Client: The target is an ATP-cone domain-containing protein from the Microgenomates group.

Target sequence: MNINVLKKGGSTEPFYKDKITRVITAAGLNPQESGTLSETINQWAQSQQDPIPTNQIRNKVLEELQKINPHVADVFIWYEKSKETASDTGPKDLNP

Starting nanobody, numbered sequentially: QVQLVESGGGLVQAGGSLRLSCAASGSISGFVVKGWYRQAPGKERELVAAILQDDLTLYADSVKGRFTISRDNAKNTVYLQMNSLKPEDTAVYYCNFLSYGSRGRRSYTEDYWGKGTPVTVSS

Predicted complex (target, then binder):
């Protein structure tokens, strides 16, 4: 159950399902659907090679979102892009 | 259910401005995402601008600095101010809102779409 994420800068951190839930809810997905989707991502992540590149997780989330609601998928892409230009360090950073 | 009606489209010369309105038949404060799409002839529909629940605004790179999305909850209306228009902005513009809905015990994300308003930008 301890799967790590390989970030763009080469550091690793633990995979957290709850981060995914928070991000896709912010992009507009219903909280119940967000919980279901993030669990799907969690189960998929357990079958991957540790550590998992961040972009591979992002692509899997996008793939699943497009099955549920293409509009949320569109918003998610832009939301993630805005975060990418602001920071490369991850969800625990205190910086904007 | 809530109906969305776009207005404000038309023919305009390059460099000009238009203001699109999306009027809802009910309160818009309950929608979690309010946005505009456009579809040019022969192209897929693309997201142009959106307002999220926390009032964060997001824009396509092709329209940043030229377009502004806004809302007026008292009028149940979302706007798209389009400045410095280019021929490439020619499209049918649709508003699209997301809400939380339920069907029995299941909760869903629901889409609401307007019928569209055409915009033509001549060179």

Consultant: All structures and effects on binding here are inferred by computation, not observed.

Client: What happens with binder edits valine 33 to isoleucine and leucine 56 to valine? Val33 grazes target Ala27, Gly28 and Val75, while Leu56 rests on target Tyr79.

Consultant: The pair is predicted to be deleterious. No reliable binding arrangement emerges, so the cause is unclear.

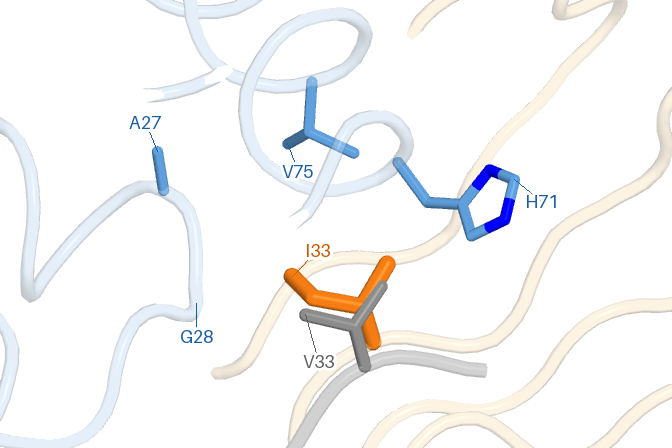
Valine 33 to isoleucine near target Ala27, Gly28 and Val75, with the old side chain gray, the new orange and the target's residues blue. Dashes in these pictures mark polar contacts in a single prediction; the description keeps to bonds found in a majority of the models.

Client: And leucine 52 to arginine, leucine 98 to valine and threonine 109 to valine? On the target, Leu52 meets Val75 and Tyr79, Leu98 brushes Asn69, His71 and Val72, and Thr109 hydrogen-bonds to Asn30 and Glu33.

Consultant: Predicted affinity decreases sharply, and the binder's placement is uncertain. Adding charge at a hydrophobic contact or removing threonine's hydroxyl could be responsible.

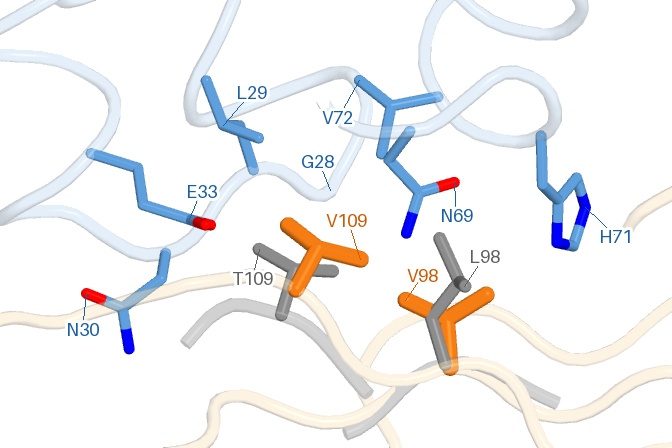
Threonine 109 to valine and leucine 98 to valine, laid onto the earlier pose near target Asn30, Glu33 and His71.

Client: What about leucine 58 to isoleucine and tyrosine 108 to phenylalanine? Leu58 lies against target Trp78 and Tyr79, and Tyr108's backbone bonds to target Asn30.

Consultant: This comes out ahead in the prediction and becomes the best design so far. Ile58 contacts target Val75 and Trp78, binder Asp61 also settles against Trp78, and Phe108 keeps the backbone bond. Isoleucine's branching may suit this hydrophobic helix face.

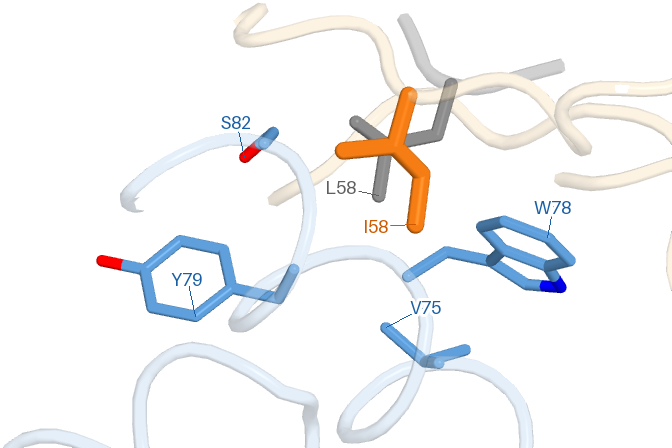
Leucine 58 to isoleucine beside target Val75, Trp78 and Tyr79.

Client: From there, tyrosine 100 to glycine and threonine 109 to leucine? Tyr100 covers target Asn30 and Pro31, and Thr109 bonds to target Asn30 and Glu33.

Consultant: They are expected to hurt badly, leaving no dependable model of the complex. Losing both a ring and a hydroxyl plausibly loosens the CDR3 loop's grip.

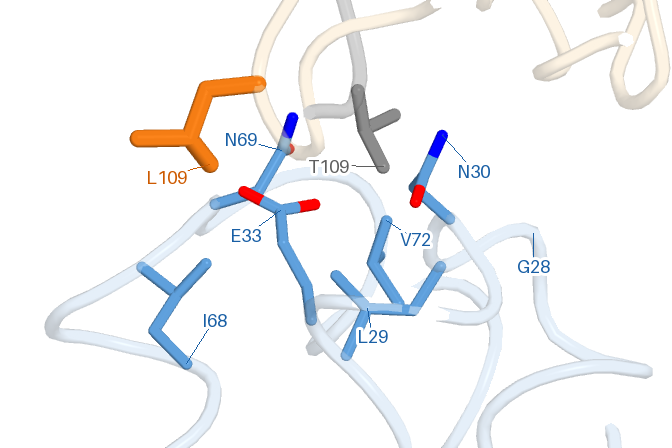
Threonine 109 to leucine, laid onto the earlier pose near target Asn30 and Glu33.

Client: Valine 33 to leucine, with arginine 106 to glycine? Val33 skims target Ala27, Gly28 and Val75, and Arg106 skims target Gln32.

Consultant: The design falls far behind in the prediction, with its docking unresolved. Such light contacts don't explain the loss.

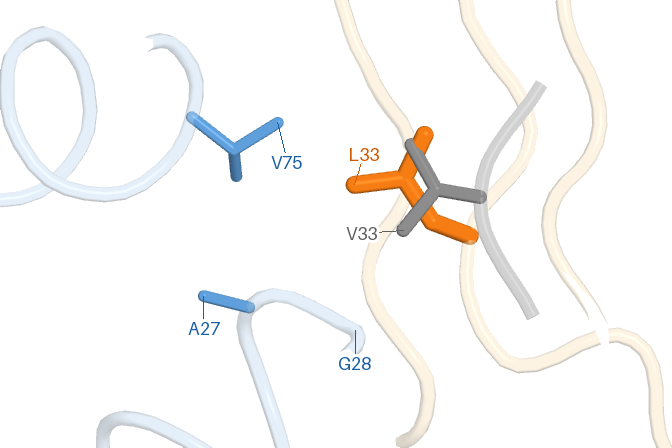
Valine 33 to leucine near target Ala27, Gly28 and Val75.

Client: How about glycine 101 to leucine and threonine 109 to tyrosine? Gly101 just reaches target Asn30, and Thr109 bonds to that residue and Glu33.

Consultant: Predicted affinity drops steeply. Leu101 finds no stable contact, while Tyr109 bonds to both target residues and leans on target Leu29 and Asn69. However, binder Tyr37 and Leu47 lose target Asp74, so the added bulk may dislodge the framework.

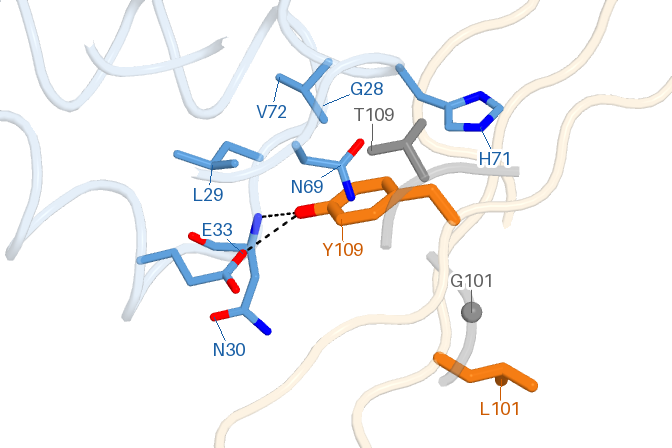
Threonine 109 to tyrosine and glycine 101 to leucine near target Leu29, Asn30 and Asn69, with the old binder laid onto the new pose.

Client: Tyrosine 59 to phenylalanine and aspartate 111 to serine? Tyr59 grazes target Trp78, and Asp111 sits against target His71.

Consultant: These are predicted to be beneficial, and both carry forward. Phe59 still only grazes Trp78. Ser111 hydrogen-bonds to His71, which binder Tyr37 releases, and binder Thr109 gains a backbone bond to target Asn69. A small, neutral hydroxyl may suit the histidine better.

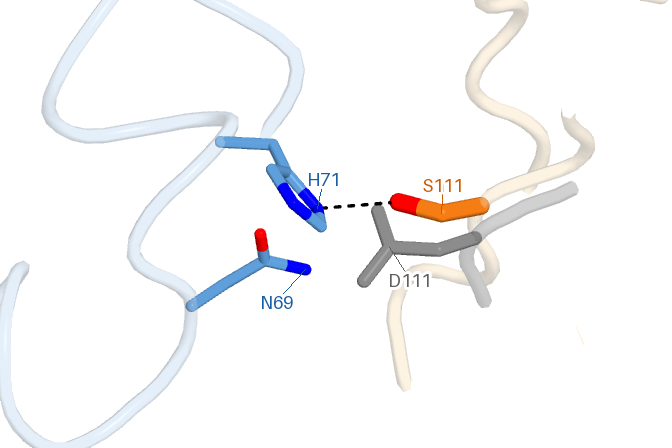
Aspartate 111 to serine beside target Asn69 and His71.

Client: Leucine 52 to proline and serine 107 to histidine? Leu52 contacts target Val75 and Tyr79, and Ser107 lies against target Gln32, bonding through its backbone.

Consultant: Together they are expected to hurt. Pro52 retains only Tyr79, and His107 bonds to Gln32 through its side chain instead. Binder Asp54 gains a bond to Tyr79, but binder Thr109 loses its side-chain bond to target Glu33. Proline may also distort CDR2.

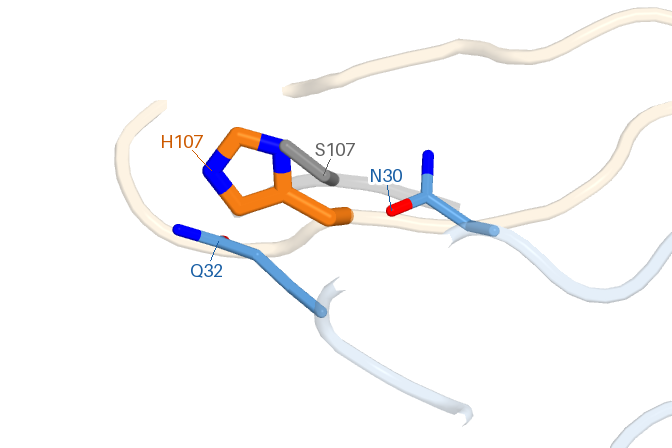
Serine 107 to histidine beside target Asn30 and Gln32.

Client: Valine 33 to asparagine and arginine 106 to serine? Val33 is in light contact with target Ala27, Gly28 and Val75, as Arg106 is with target Gln32.

Consultant: Predicted affinity decreases. Asn33 bonds to Ala27's backbone and Ser106 stays marginal, while target His71 trades its bond to binder Ser111 for one to Tyr37. Position 33 may favor valine's compact, nonpolar shape, though no design edits it alone.

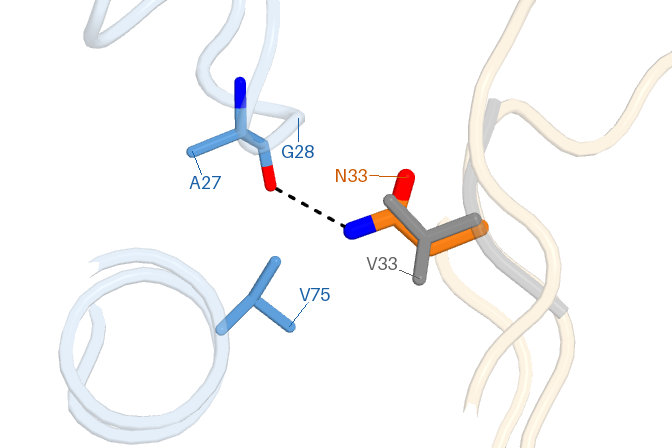
Valine 33 to asparagine near target Ala27, Gly28 and Val75.

Client: Serine 29 to phenylalanine, lysine 34 to methionine and glycine 101 to serine? The first two have no lasting target contact, and Gly101 brushes target Asn30.

Consultant: The trio is expected to help, making this the best design so far. Their own contacts are unchanged. Binder Phe108 now rests on target Glu33 and Ser111 on target His71, although Thr109 loses its side-chain bond to Glu33. The benefit may be indirect, through loop shape.

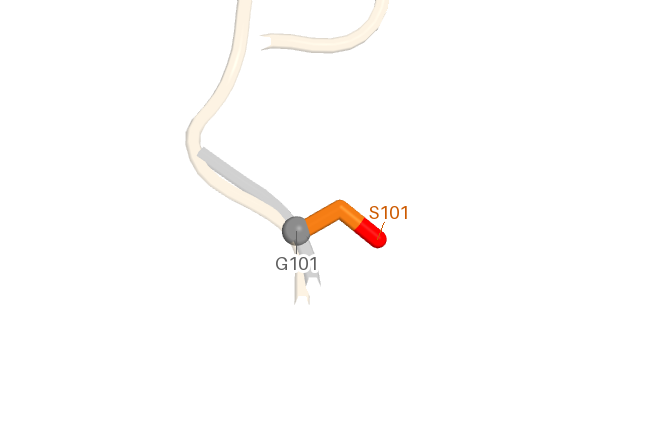
Glycine 101 to serine, with no target residue close enough to draw.

Client: Next, valine 32 to isoleucine and leucine 52 to glutamine? Val32 sits on target Gly28, and Leu52 now on target Tyr79.

Consultant: They are predicted to be strongly deleterious, with no trustworthy placement. Crowding at the glycine or polarity against the ring might contribute.

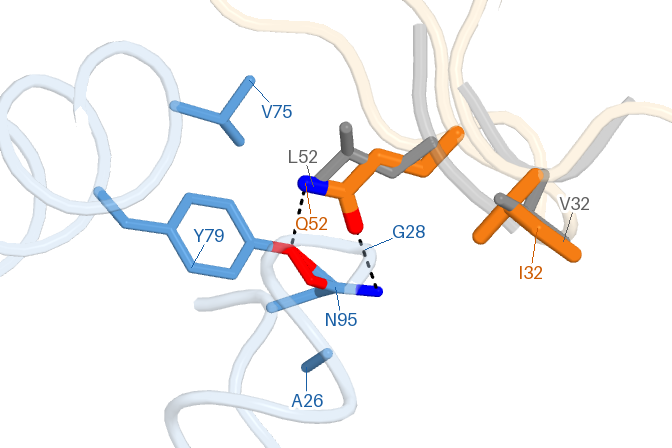
Leucine 52 to glutamine and valine 32 to isoleucine near target Gly28, Val75 and Tyr79.

Client: Leucine 98 to phenylalanine and phenylalanine 108 to arginine? Leu98 skims target Ala27, His71 and Val72. Phe108 contacts target Glu33 and bonds through its backbone to target Asn30.

Consultant: This lands far behind in the prediction. Phe98 presses against target Gly28, His71, Val72 and Val75, but Arg108 only brushes its partners. Binder Val32 loses Gly28, and binder Thr109 loses its bonds to target Gly28 and Asn69 while regaining one to Glu33. The new ring may displace its neighbors.

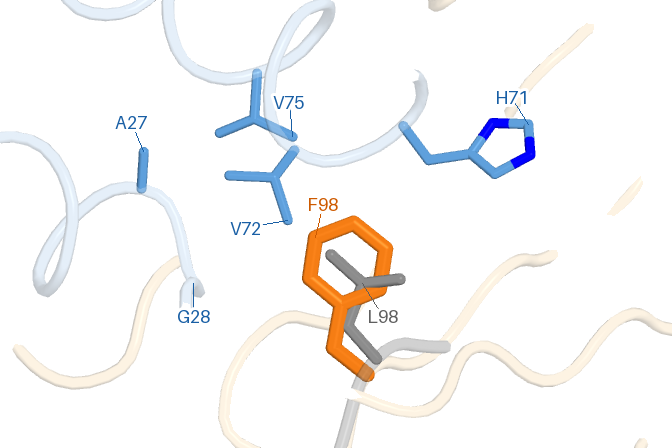
Leucine 98 to phenylalanine among target Gly28, His71, Val72 and Val75.

Client: Arginine 106 to glycine and serine 107 to threonine? Arg106 grazes target Gln32, to which Ser107's backbone bonds.

Consultant: Predicted affinity falls substantially. Gly106 stays peripheral, and Thr107's backbone bonds to both Gln32 and target Asn30, while binder Phe108 loses its Asn30 bond. The loop may sit less favorably.

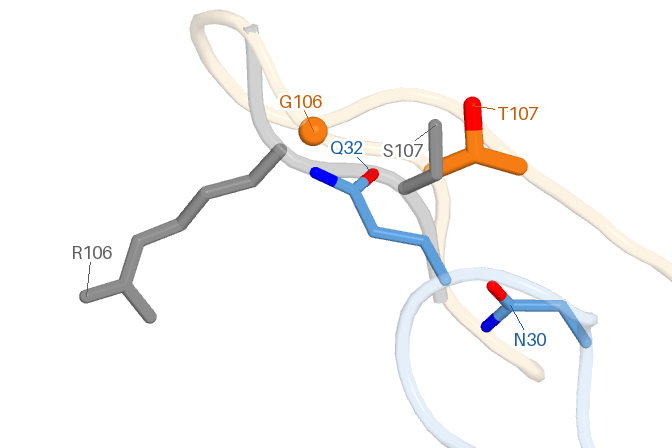
Serine 107 to threonine and arginine 106 to glycine beside target Asn30 and Gln32.

Client: Isoleucine 58 to valine, tyrosine 100 to proline and arginine 106 to serine? On the target, Ile58 meets Val75 and Trp78, Tyr100 covers Asn30 and Pro31, and Arg106 brushes Gln32.

Consultant: Expect these to hurt greatly, and the modelled docking is unreliable. Shrinking side chains at separate packing sites may remove too much support.

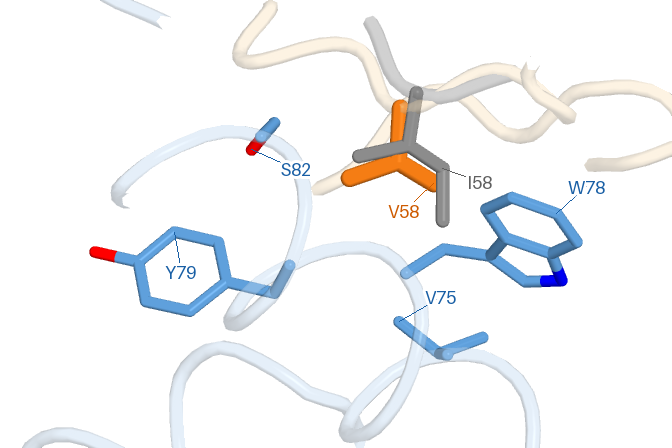
Isoleucine 58 to valine near target Val75 and Trp78.

Client: Leucine 52 to glycine, tyrosine 100 to tryptophan and serine 107 to glycine? Their target partners are, respectively, Tyr79, Asn30 with Pro31, and Gln32.

Consultant: The combination is predicted to be highly deleterious. Trp100 spreads over target Thr25 and Gly28 through Pro31, and Gly107 keeps its backbone bond. But Gly52 loses contact, as does binder Ser111's bond to target His71. The broader ring apparently cannot offset such losses.

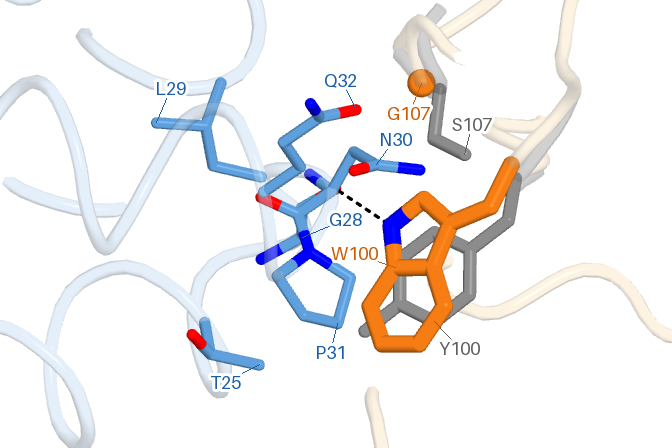
Tyrosine 100 to tryptophan and serine 107 to glycine near target Gly28, Asn30, Pro31 and Gln32.

Client: Phenylalanine 59 to tyrosine, leucine 98 to methionine and serine 107 to asparagine? Phe59 grazes target Trp78, Leu98 grazes target Ala27, His71 and Val72, and Ser107 holds target Gln32.

Consultant: These are predicted to be about neutral, and are not kept. Tyr59 and Asn107 preserve the old contacts. Met98 nestles against His71 and Val72, but binder Ser111 loses His71 and Phe108 loses target Glu33, so gains and losses may cancel.

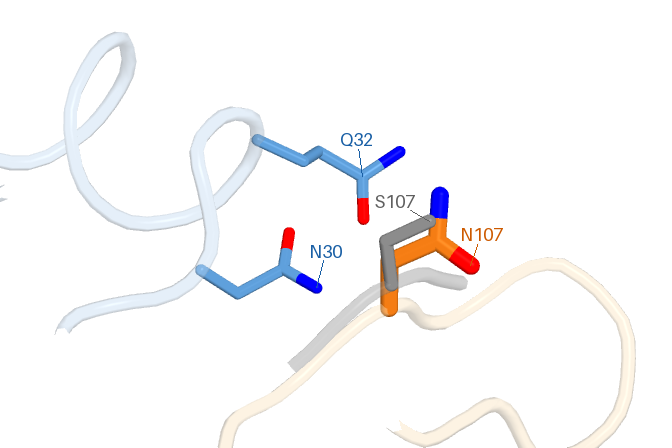
Serine 107 to asparagine beside target Asn30 and Gln32.

Client: Valine 33 to leucine, with serine 101 to asparagine? Val33 brushes target Ala27, Gly28 and Val75, and Ser101 brushes target Asn30.

Consultant: Predicted affinity decreases markedly, without a credible bound arrangement. Both designs containing Leu33 fare this way, hinting that it fits poorly.

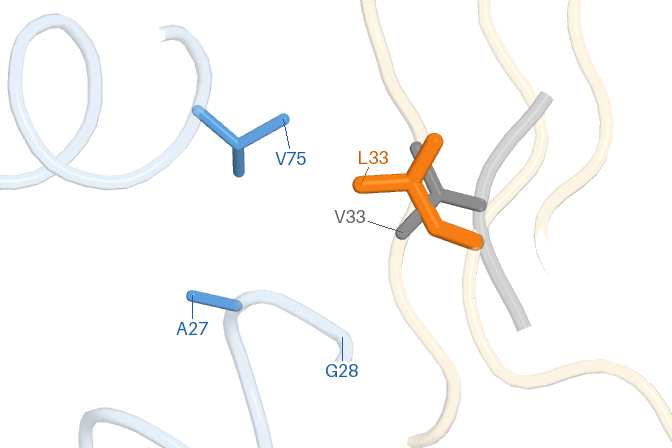
Valine 33 to leucine beside target Ala27, Gly28 and Val75.

Client: Tyrosine 100 to glycine, phenylalanine 108 to valine and threonine 109 to valine? On the target, Tyr100 contacts Asn30 and Pro31, Phe108 holds Asn30 and Glu33, and Thr109 bonds to Gly28, Asn30, Glu33 and Asn69.

Consultant: This comes out behind in the prediction. Gly100 and Val108 lose contact, and Val109 keeps only the Asn69 bond while resting on target Val72. The binder shifts, gaining contacts at target Thr25 through Ala27 but losing target Asp74, probably because CDR3 is less well anchored.

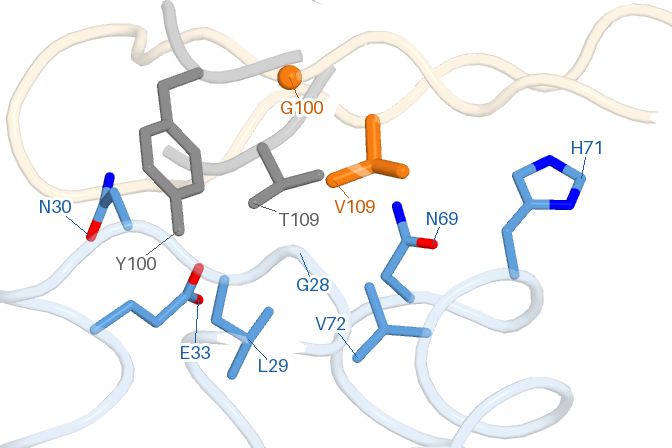
Threonine 109 to valine and tyrosine 100 to glycine near target Gly28, Asn30, Glu33 and Asn69.

Client: Which design is best overall?

Consultant: The one carrying Phe29, Met34, Ile58, Phe59, Ser101, Phe108 and Ser111. It comes out far ahead of the start in the prediction, with a confidently modelled interface.

Final sequence: QVQLVESGGGLVQAGGSLRLSCAASGSIFGFVVMGWYRQAPGKERELVAAILQDDLTIFADSVKGRFTISRDNAKNTVYLQMNSLKPEDTAVYYCNFLSYSSRGRRSFTESYWGKGTPVTVSS

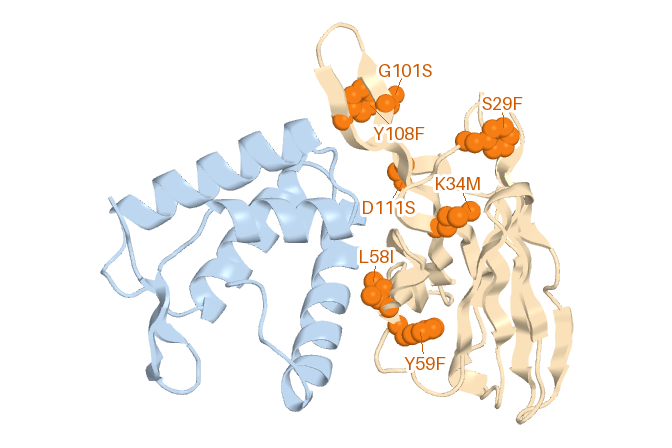
The whole final complex, with the target pale blue, the binder pale orange and side chains differing from the start as orange spheres.

Client: What does this target want from a binder?

Consultant: The predictions favor hydrophobic binder residues, Leu47, Leu52 and Ile58, against target Val75, Trp78 and Tyr79. Polar partners flank them: binder Tyr37 bonds to target Asp74, Asp61 forms a salt bridge with target Lys81, and Ser111 bonds to target His71.

Along target Gly28 through Glu33, they favor binder Val32's compact side chain, Tyr100's ring, backbone bonds from Ser107 and Phe108, and Thr109's small hydroxyl-bearing side chain.

They disfavor replacing binder Val33, Leu52, Tyr100 or Thr109, and gaining contacts at the expense of existing ones. Because edits always come in groups, each position's share remains an inference.